# A nanobody against a colicin E3/pyocin S6 family cytotoxin

Target, a bacterial colicin E3/pyocin S6 family cytotoxin: MAAVSVAAASGMVKDSSLSKMNGRDVYKEKNGYLFALDTQHGRFEMVNPKNGRHLGEFDFDFNKTKPADKNGSHDLKVR

Starting nanobody: EVQLVESGGGLVQPGGSLRLSCAASGVTSSAGILGWFRQAPGKGREFVATHTIFGTIDRTNYADSVKGRFTISRDNAGNSVYLQMNSLRAEDTAVYYCLFETLDIDRSDDFTKYWGQGTQVTVSS

Predicted structure:
């Protein structure tokens, strides 16, 4: 299933400003949590919208597949 | 402080049913991953079922060994999670642990895992 279809089926909306800022597709769910698309691996990187810190990696069924990466390599710019 | 209290375990014959409950107190967020894991004697902890909730995201996932027999659910208030176990088999014998992996965007930069104390399920004739 394509990431766009999964995001839409889950009620997420692509955030154009954050996507441009980070050079990758960033989706926002209803409560503000961010899901950045990892197209190479077909996964989402969940991110805290207040500080941009990585919260974990999820597959397209929303199983958590990795814990938060605290070294910053998966963080997003959120301004 | 989050605390989890499990109940509903016991002894049941093969083919029987049990309903496990996990009551949570101190939960400040409804966003998270709620689940059940189990551990048989001498083995590692095994995934059973999860219910992942983030806003409109609402997904359940099951281990292959329990699909069609077990159902995870949650009450409307979000303070309890349940595991309905039907068609029980001897291999389902284990200590069952509930998991709340919760997220408080204002107070934490990561999910916090909370585990219950475990409740024994024994399937034996």
């Amino acid at each position: 299933m394509a990431a766009v279809s999964v995001a839409a089926a889950s009620g997420m909306v692509k955030d154009s400003s954050l996507s441009k800022m980070n050079g990758r597709d960033v989706y926002k769910e209803k409560n503000g949590y961010l899901f950045a698309l990892d197209t190479q691996h077909g996964r989402f990187e969940m991110v805290n919208p207040k500080n941009g810190r990585h919260l974990g990696e999820f597959d397209f069924d929303f199983n958590k597949t990795k814990p938060a990466d605290k070294n910053g390599s998966h963080d997003l710019k959120v301004r | 402080e989050v605390q989890l209290v499990e109940s509903g375990g016991g002894l049941v014959q093969p083919g029987g049913s049990l309903r496990l409950s996990c009551a949570a107190s101190g939960v400040t967020s409804s966003a998270g991953i709620l689940g059940w894991f189990r551990q048989a004697p001498g083995k590692g902890r095994e995934f059973v079922a999860t219910h992942t909730i983030f806003g409109t995201i609402d997904r359940t996932n099951y281990a292959d060994s329990v699909k069609g027999r077990f159902t995870i659910s949650r009450d409307n208030a979000g303070n309890s999670v349940y595991l309905q176990m039907n068609s029980l088999r001897a291999e389902d014998t284990a200590v069952y642990y509930c998991l709340f992996e919760t997220l408080d965007i204002d107070r934490s930069d990561d999910f916090t895992k909370y585990w219950g104390q475990g409740t024994q399920v024994t399937v034996s004739s």

The target site combines strand residues Y33, F35, M46, L55 and F58 with loops bearing M12, F62 and lysines K30, K50, K64 and K70. Numbering is sequential along each chain, with no antibody scheme, and every change is in the binder. All structures and binding effects here are predictions; nothing has been measured.

## The loop contacts and the hydrophobic patch

The first variant is T56S/I105Y. CDR2's T56 hydrogen-bonds to the target's S10 backbone and touches K30, while CDR3's I105 rests on target Y33, N48, P49 and K50. When the pair is modeled, the complex is essentially unaffected, so the start remains the running best. Serine keeps the hydrogen bond without K30, and tyrosine covers similar ground, suggesting both sites have some latitude.

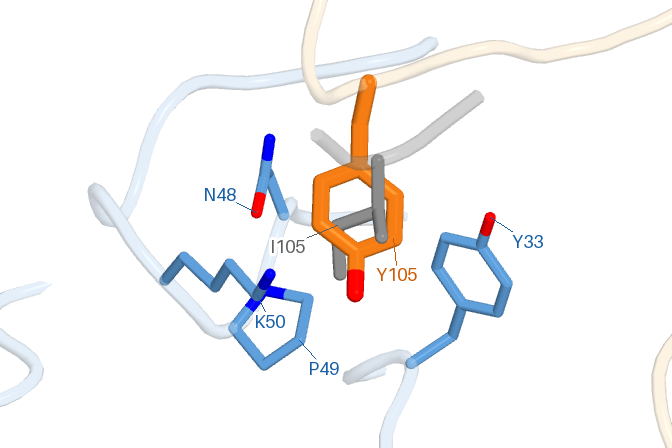
I105Y beside target Y33, N48, P49 and K50, with the old side chain gray, the new one orange and target residues blue. Each close-up shows one of several predicted models, with close polar atoms joined by dashes; the description keeps to bonds found in a majority of the models.

F111T replaces a CDR3 ring that lies against target M46, L55, F58 and K64. Following this change, the binder is expected to bind less tightly. Threonine only grazes target L55, and is probably too small and polar to cover this greasy surface.

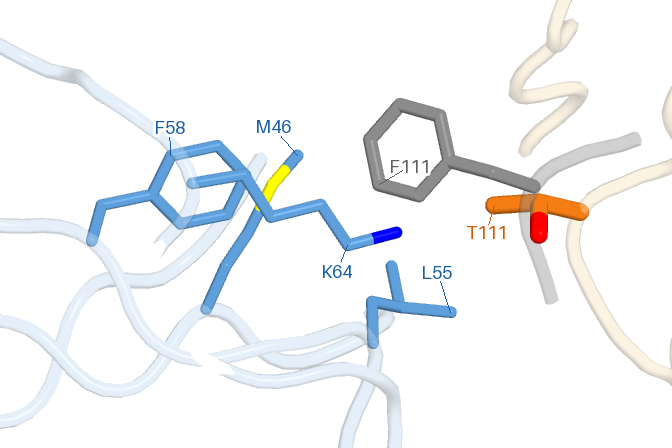
F111T with target M46, L55, F58 and K64.

I33W/I57M alters CDR1's I33, which touches target F58 and K64, and CDR2's I57, which touches target M12, F35 and F62. Carrying both, the modeled complex appears less stable than the running best. Tryptophan keeps F58 and bonds to the F62 backbone, but methionine shifts to target A9, and binder T52 and T56 lose their hydrogen bonds. CDR2 seems to be unseated, though either change could be responsible.

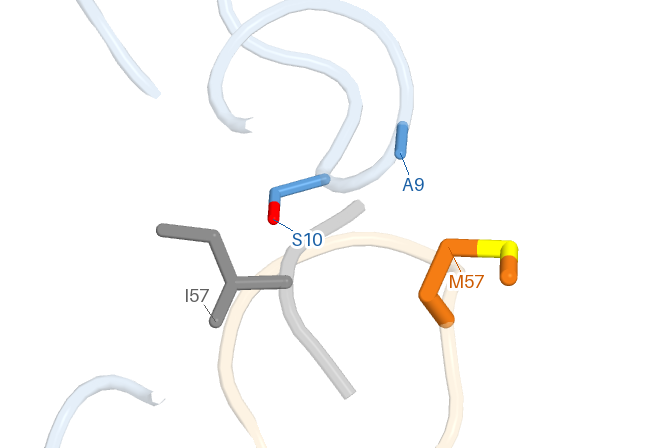
I57M near target A9 and S10, with the old binder laid onto the new pose.

E101D/F111K shortens the CDR3 glutamate paired with target K64 and puts lysine in place of the ring on the M46/L55/F58 patch. This binder is severely impaired in predicted binding, and no reliable pose emerges. Burying a charge on that patch would be costly, and aspartate might fall short of K64, but the two effects aren't separated.

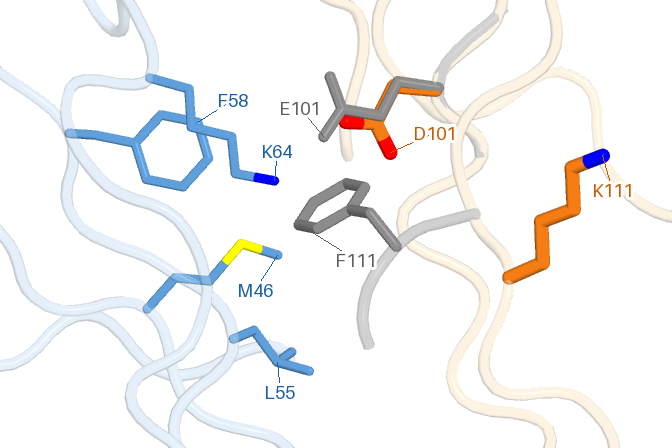
E101D/F111K laid onto the earlier design's pose, with target M46, L55, F58 and K64.

I105P revisits the isoleucine lying on target Y33 and the N48–K50 loop. When it is modeled, stability hardly moves. Proline just brushes Y33, so the isoleucine's packing apparently contributes little.

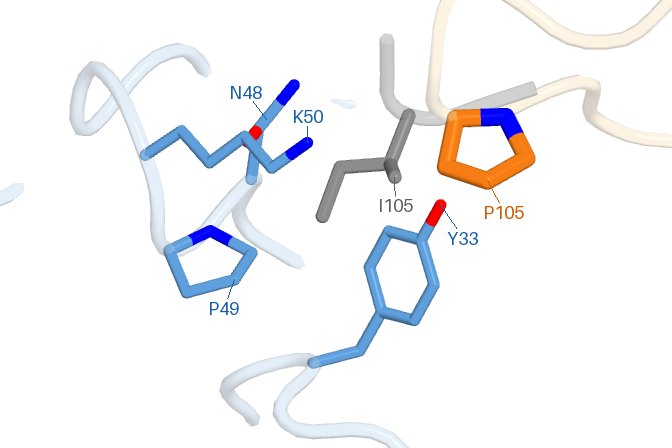
I105P with target Y33, N48, P49 and K50.

## CDR1 and the neighboring loops

G32N adds a side chain at a CDR1 position with no steady target contact. Following it, the binder is predicted to bind more tightly, and this becomes the running best. The asparagine makes no steady contact either, although binder D110 now touches target A68. The contacts don't really explain the gain; replacing glycine may restrict the loop usefully.

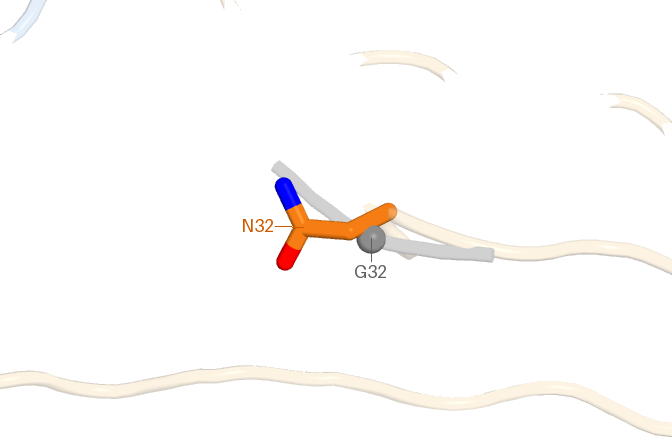
G32N, with no target residue close enough to draw.

T56S now comes alone, trimming the threonine that meets target S10 and K30. The modeled complex appears about as stable as the running best. The bond to the S10 backbone survives while the K30 contact goes, so the methyl group looks dispensable.

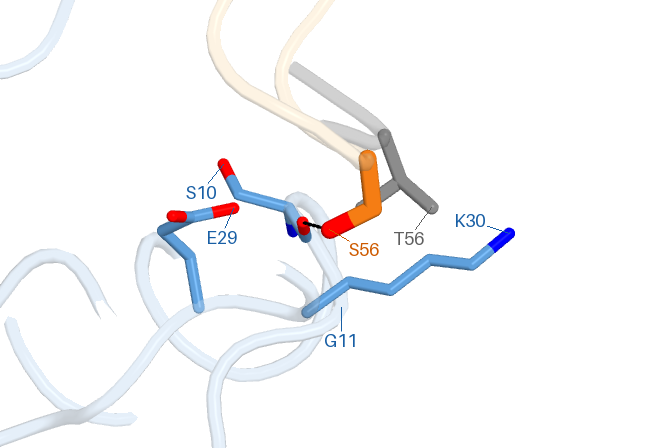
T56S with target S10, G11, E29 and K30.

L103F enlarges a CDR3 leucine nestled against target Y33 and L55. Relative to the running best, predicted binding is impaired. The ring touches those same residues, binder F54 picks up target Y33, and binder D110 loses target A68. The extra bulk may fit awkwardly in this setting.

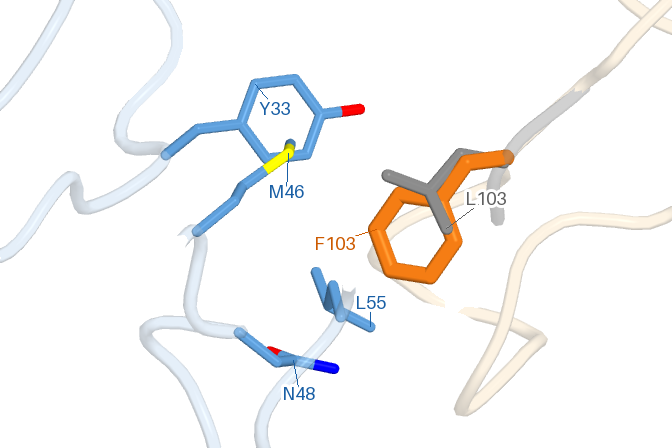
L103F with target Y33, M46, N48 and L55.

## The polar rim and CDR2

I57T/D109Y changes the isoleucine on target F35 and F62 and a CDR3 aspartate lying against target R53. When the pair is modeled, the complex is strongly destabilized, with no dependable pose. Losing hydrophobic cover at 57 or negative charge at 109 could each explain it.

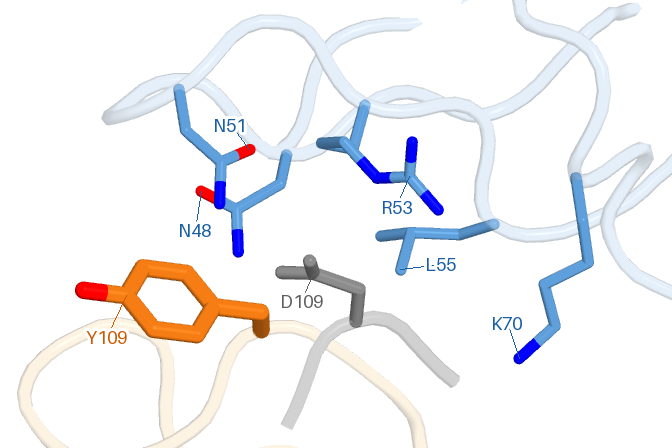
D109Y with target N48, N51, R53, L55 and K70.

D109E lengthens that aspartate beside target R53 while keeping its charge. The binder is expected to hold on about as tightly as the running best. Glutamate makes only glancing contacts, including target R53 and K70, suggesting an acid needs no exact fit here.

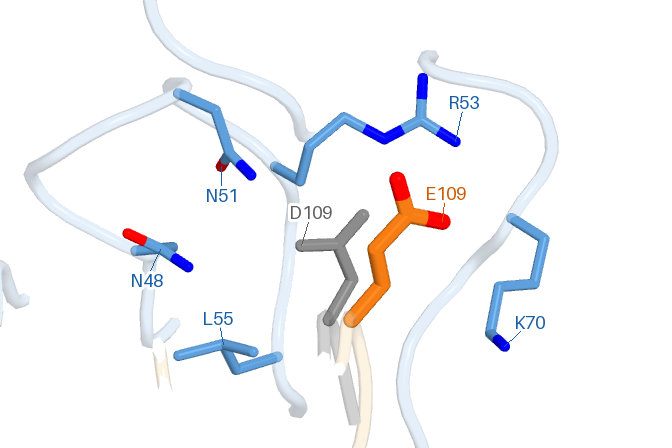
D109E with target N48, N51, R53, L55 and K70.

R59I/F111P replaces the ring on the hydrophobic patch along with CDR2's R59, which hydrogen-bonds to target S10 and the F60 backbone and leans on F62. The predicted complex appears far less stable, and no trustworthy pose is found. Proline would give up the ring's coverage and constrain CDR3, though the arginine's loss may also contribute.

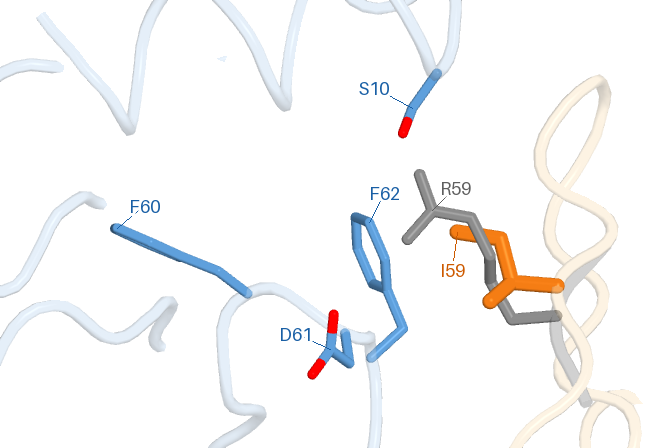
R59I with target S10, F60, D61 and F62.

T50I changes a CDR2 threonine that only skims target N63. Predicted binding is essentially unchanged. Isoleucine skims N63 too, so it probably finds little new surface to bury.

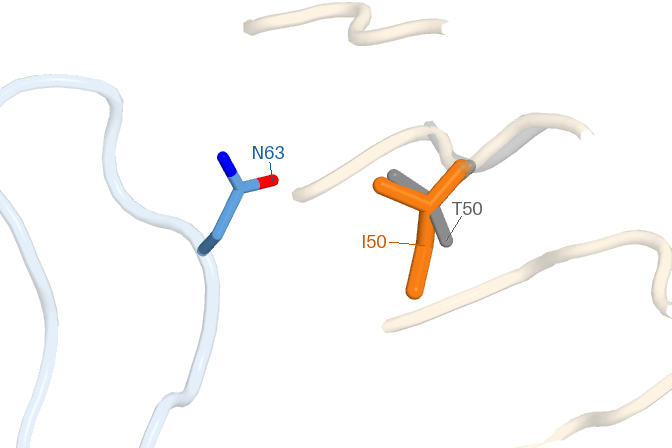
T50I beside target N63.

## Where CDR3 and CDR2 meet the target's loops

I105V/S108A trims two CDR3 residues. In the running best, I105 touches target Y33 and P49 and bonds through its backbone to N48, which S108 grazes. When both changes are modeled, the complex is largely unaffected. Valine keeps the backbone bond and P49, and alanine still grazes N48, consistent with these side chains mattering little.

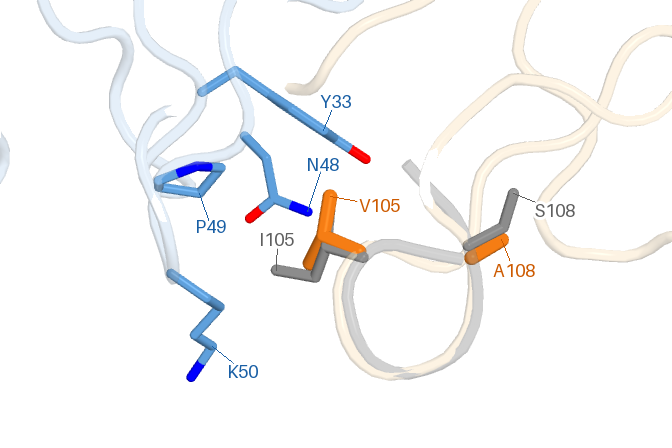
I105V/S108A with target Y33, N48, P49 and K50.

T50Y/R59Y puts rings in place of the threonine near target N63 and the arginine meeting target S10, F60 and F62. The binder is now predicted to bind less tightly. Y59 keeps an S10 bond and lies on target D61 and F62, without the F60 bond, while Y50 stays marginal. Crowding is plausible, but the contacts don't single out a cause.

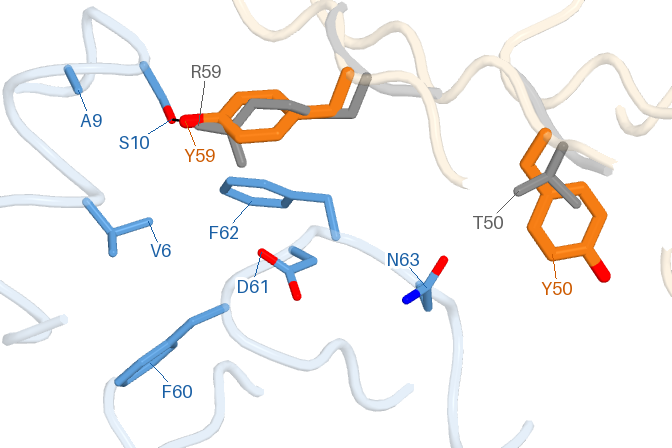
T50Y/R59Y with target V6, A9, S10 and F60 through N63.

R59V swaps that same arginine, with its bonds to target S10 and F60, for a small branched residue. The modeled complex appears as stable as the running best. Valine merely brushes target D61 and F62, so those bonds seem to add little overall. That makes proline the likelier culprit in R59I/F111P.

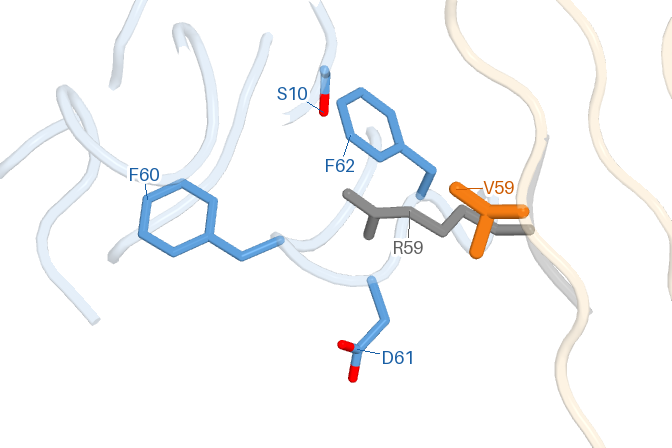
R59V with target S10, F60, D61 and F62.

## The strand face and its edge

F111L offers a smaller hydrophobe in place of the ring on target M46, L55, F58 and K64. Predicted binding is impaired, despite new salt bridges elsewhere. Leucine loses M46 and only lightly touches the rest, suggesting that this position needs size and a flat face as well as hydrophobicity.

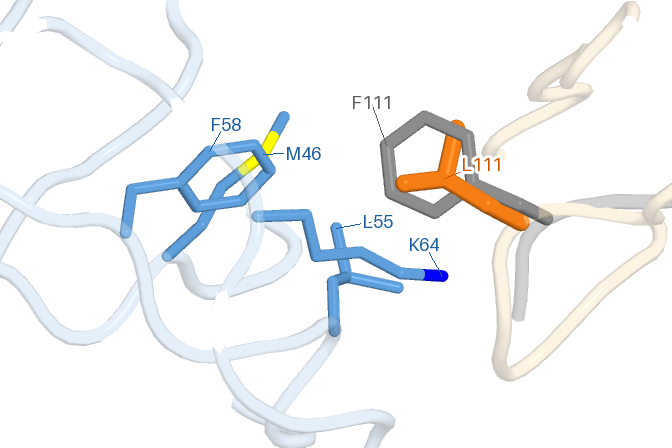
F111L with target M46, L55, F58 and K64.

A31P/L103F combines a change at a CDR1 alanine lacking steady target contact with another at the leucine on target Y33 and L55. When the pair is modeled, the complex is stabilized, and it becomes the running best. Proline makes no steady contact, but F103 now also reaches target M46, N48 and P49, and binder N32 hydrogen-bonds to target Y33. Since L103F alone was unfavorable, proline may shape CDR1 so the ring can settle in. A31P is never tried alone, so its own share is unknown.

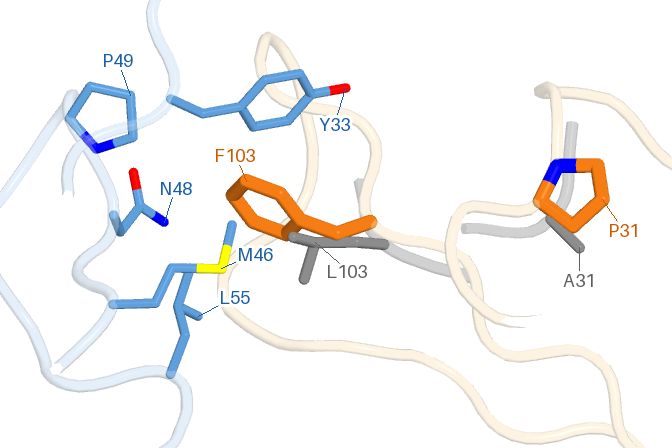
A31P/L103F with target Y33, M46, N48, P49 and L55.

G55E puts an acid at a CDR2 glycine that skims target E29, N31 and Y33. Following this change, the binder is expected to bind far less tightly. Glutamate lies on target K30 and N31 and gains a backbone bond to E29, but the bonds from binder N32 to target Y33 and binder T56 to target E29 disappear, as does I57's contact with target M12. The loop may need glycine's flexibility, and E29 may repel the new charge.

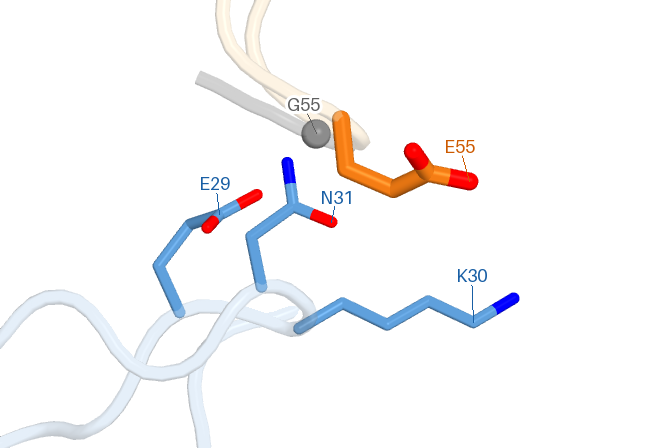
G55E with target E29, K30 and N31.

## What this target wants from a binder

The overall best carries A31P/G32N/L103F. It is predicted to bind far better than the start, with moderate confidence in the modeled interface.

Final nanobody: EVQLVESGGGLVQPGGSLRLSCAASGVTSSPNILGWFRQAPGKGREFVATHTIFGTIDRTNYADSVKGRFTISRDNAGNSVYLQMNSLRAEDTAVYYCLFETFDIDRSDDFTKYWGQGTQVTVSS

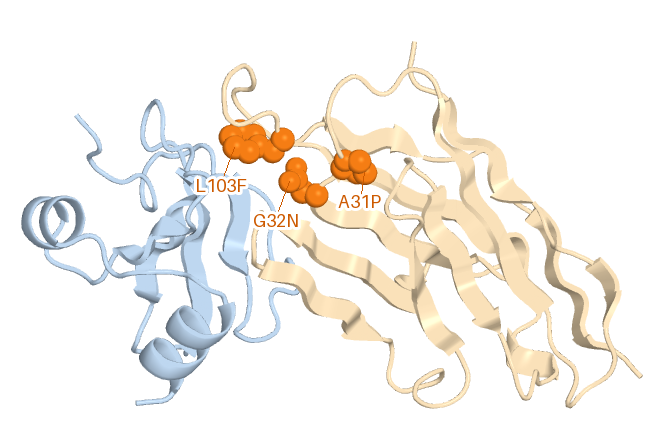
The whole final complex, with the target pale blue, the binder pale orange and side chains that differ from the start as orange spheres.

The predictions favor broad hydrophobic cover of the target's strands. Binder F111 on target M46, L55 and F58 has the clearest support, since every variant replacing it fares worse. Binder F54, I33 and I57 extend that cover, though none is tested alone. In CDR1 the models prefer asparagine at 32, and they favor phenylalanine at 103 only alongside proline at 31.

Around this core, the final model pairs binder E101 and D110 with target K64 and K70, and binder T52, T56 and N61 supply hydrogen bonds. Binder position 105 accepts varied side chains, while T50I, T56S, R59V and D109E are each about neutral. The predictions argue against small, polar or charged residues at 111, glutamate at 55, and the combinations I33W/I57M, I57T/D109Y and T50Y/R59Y.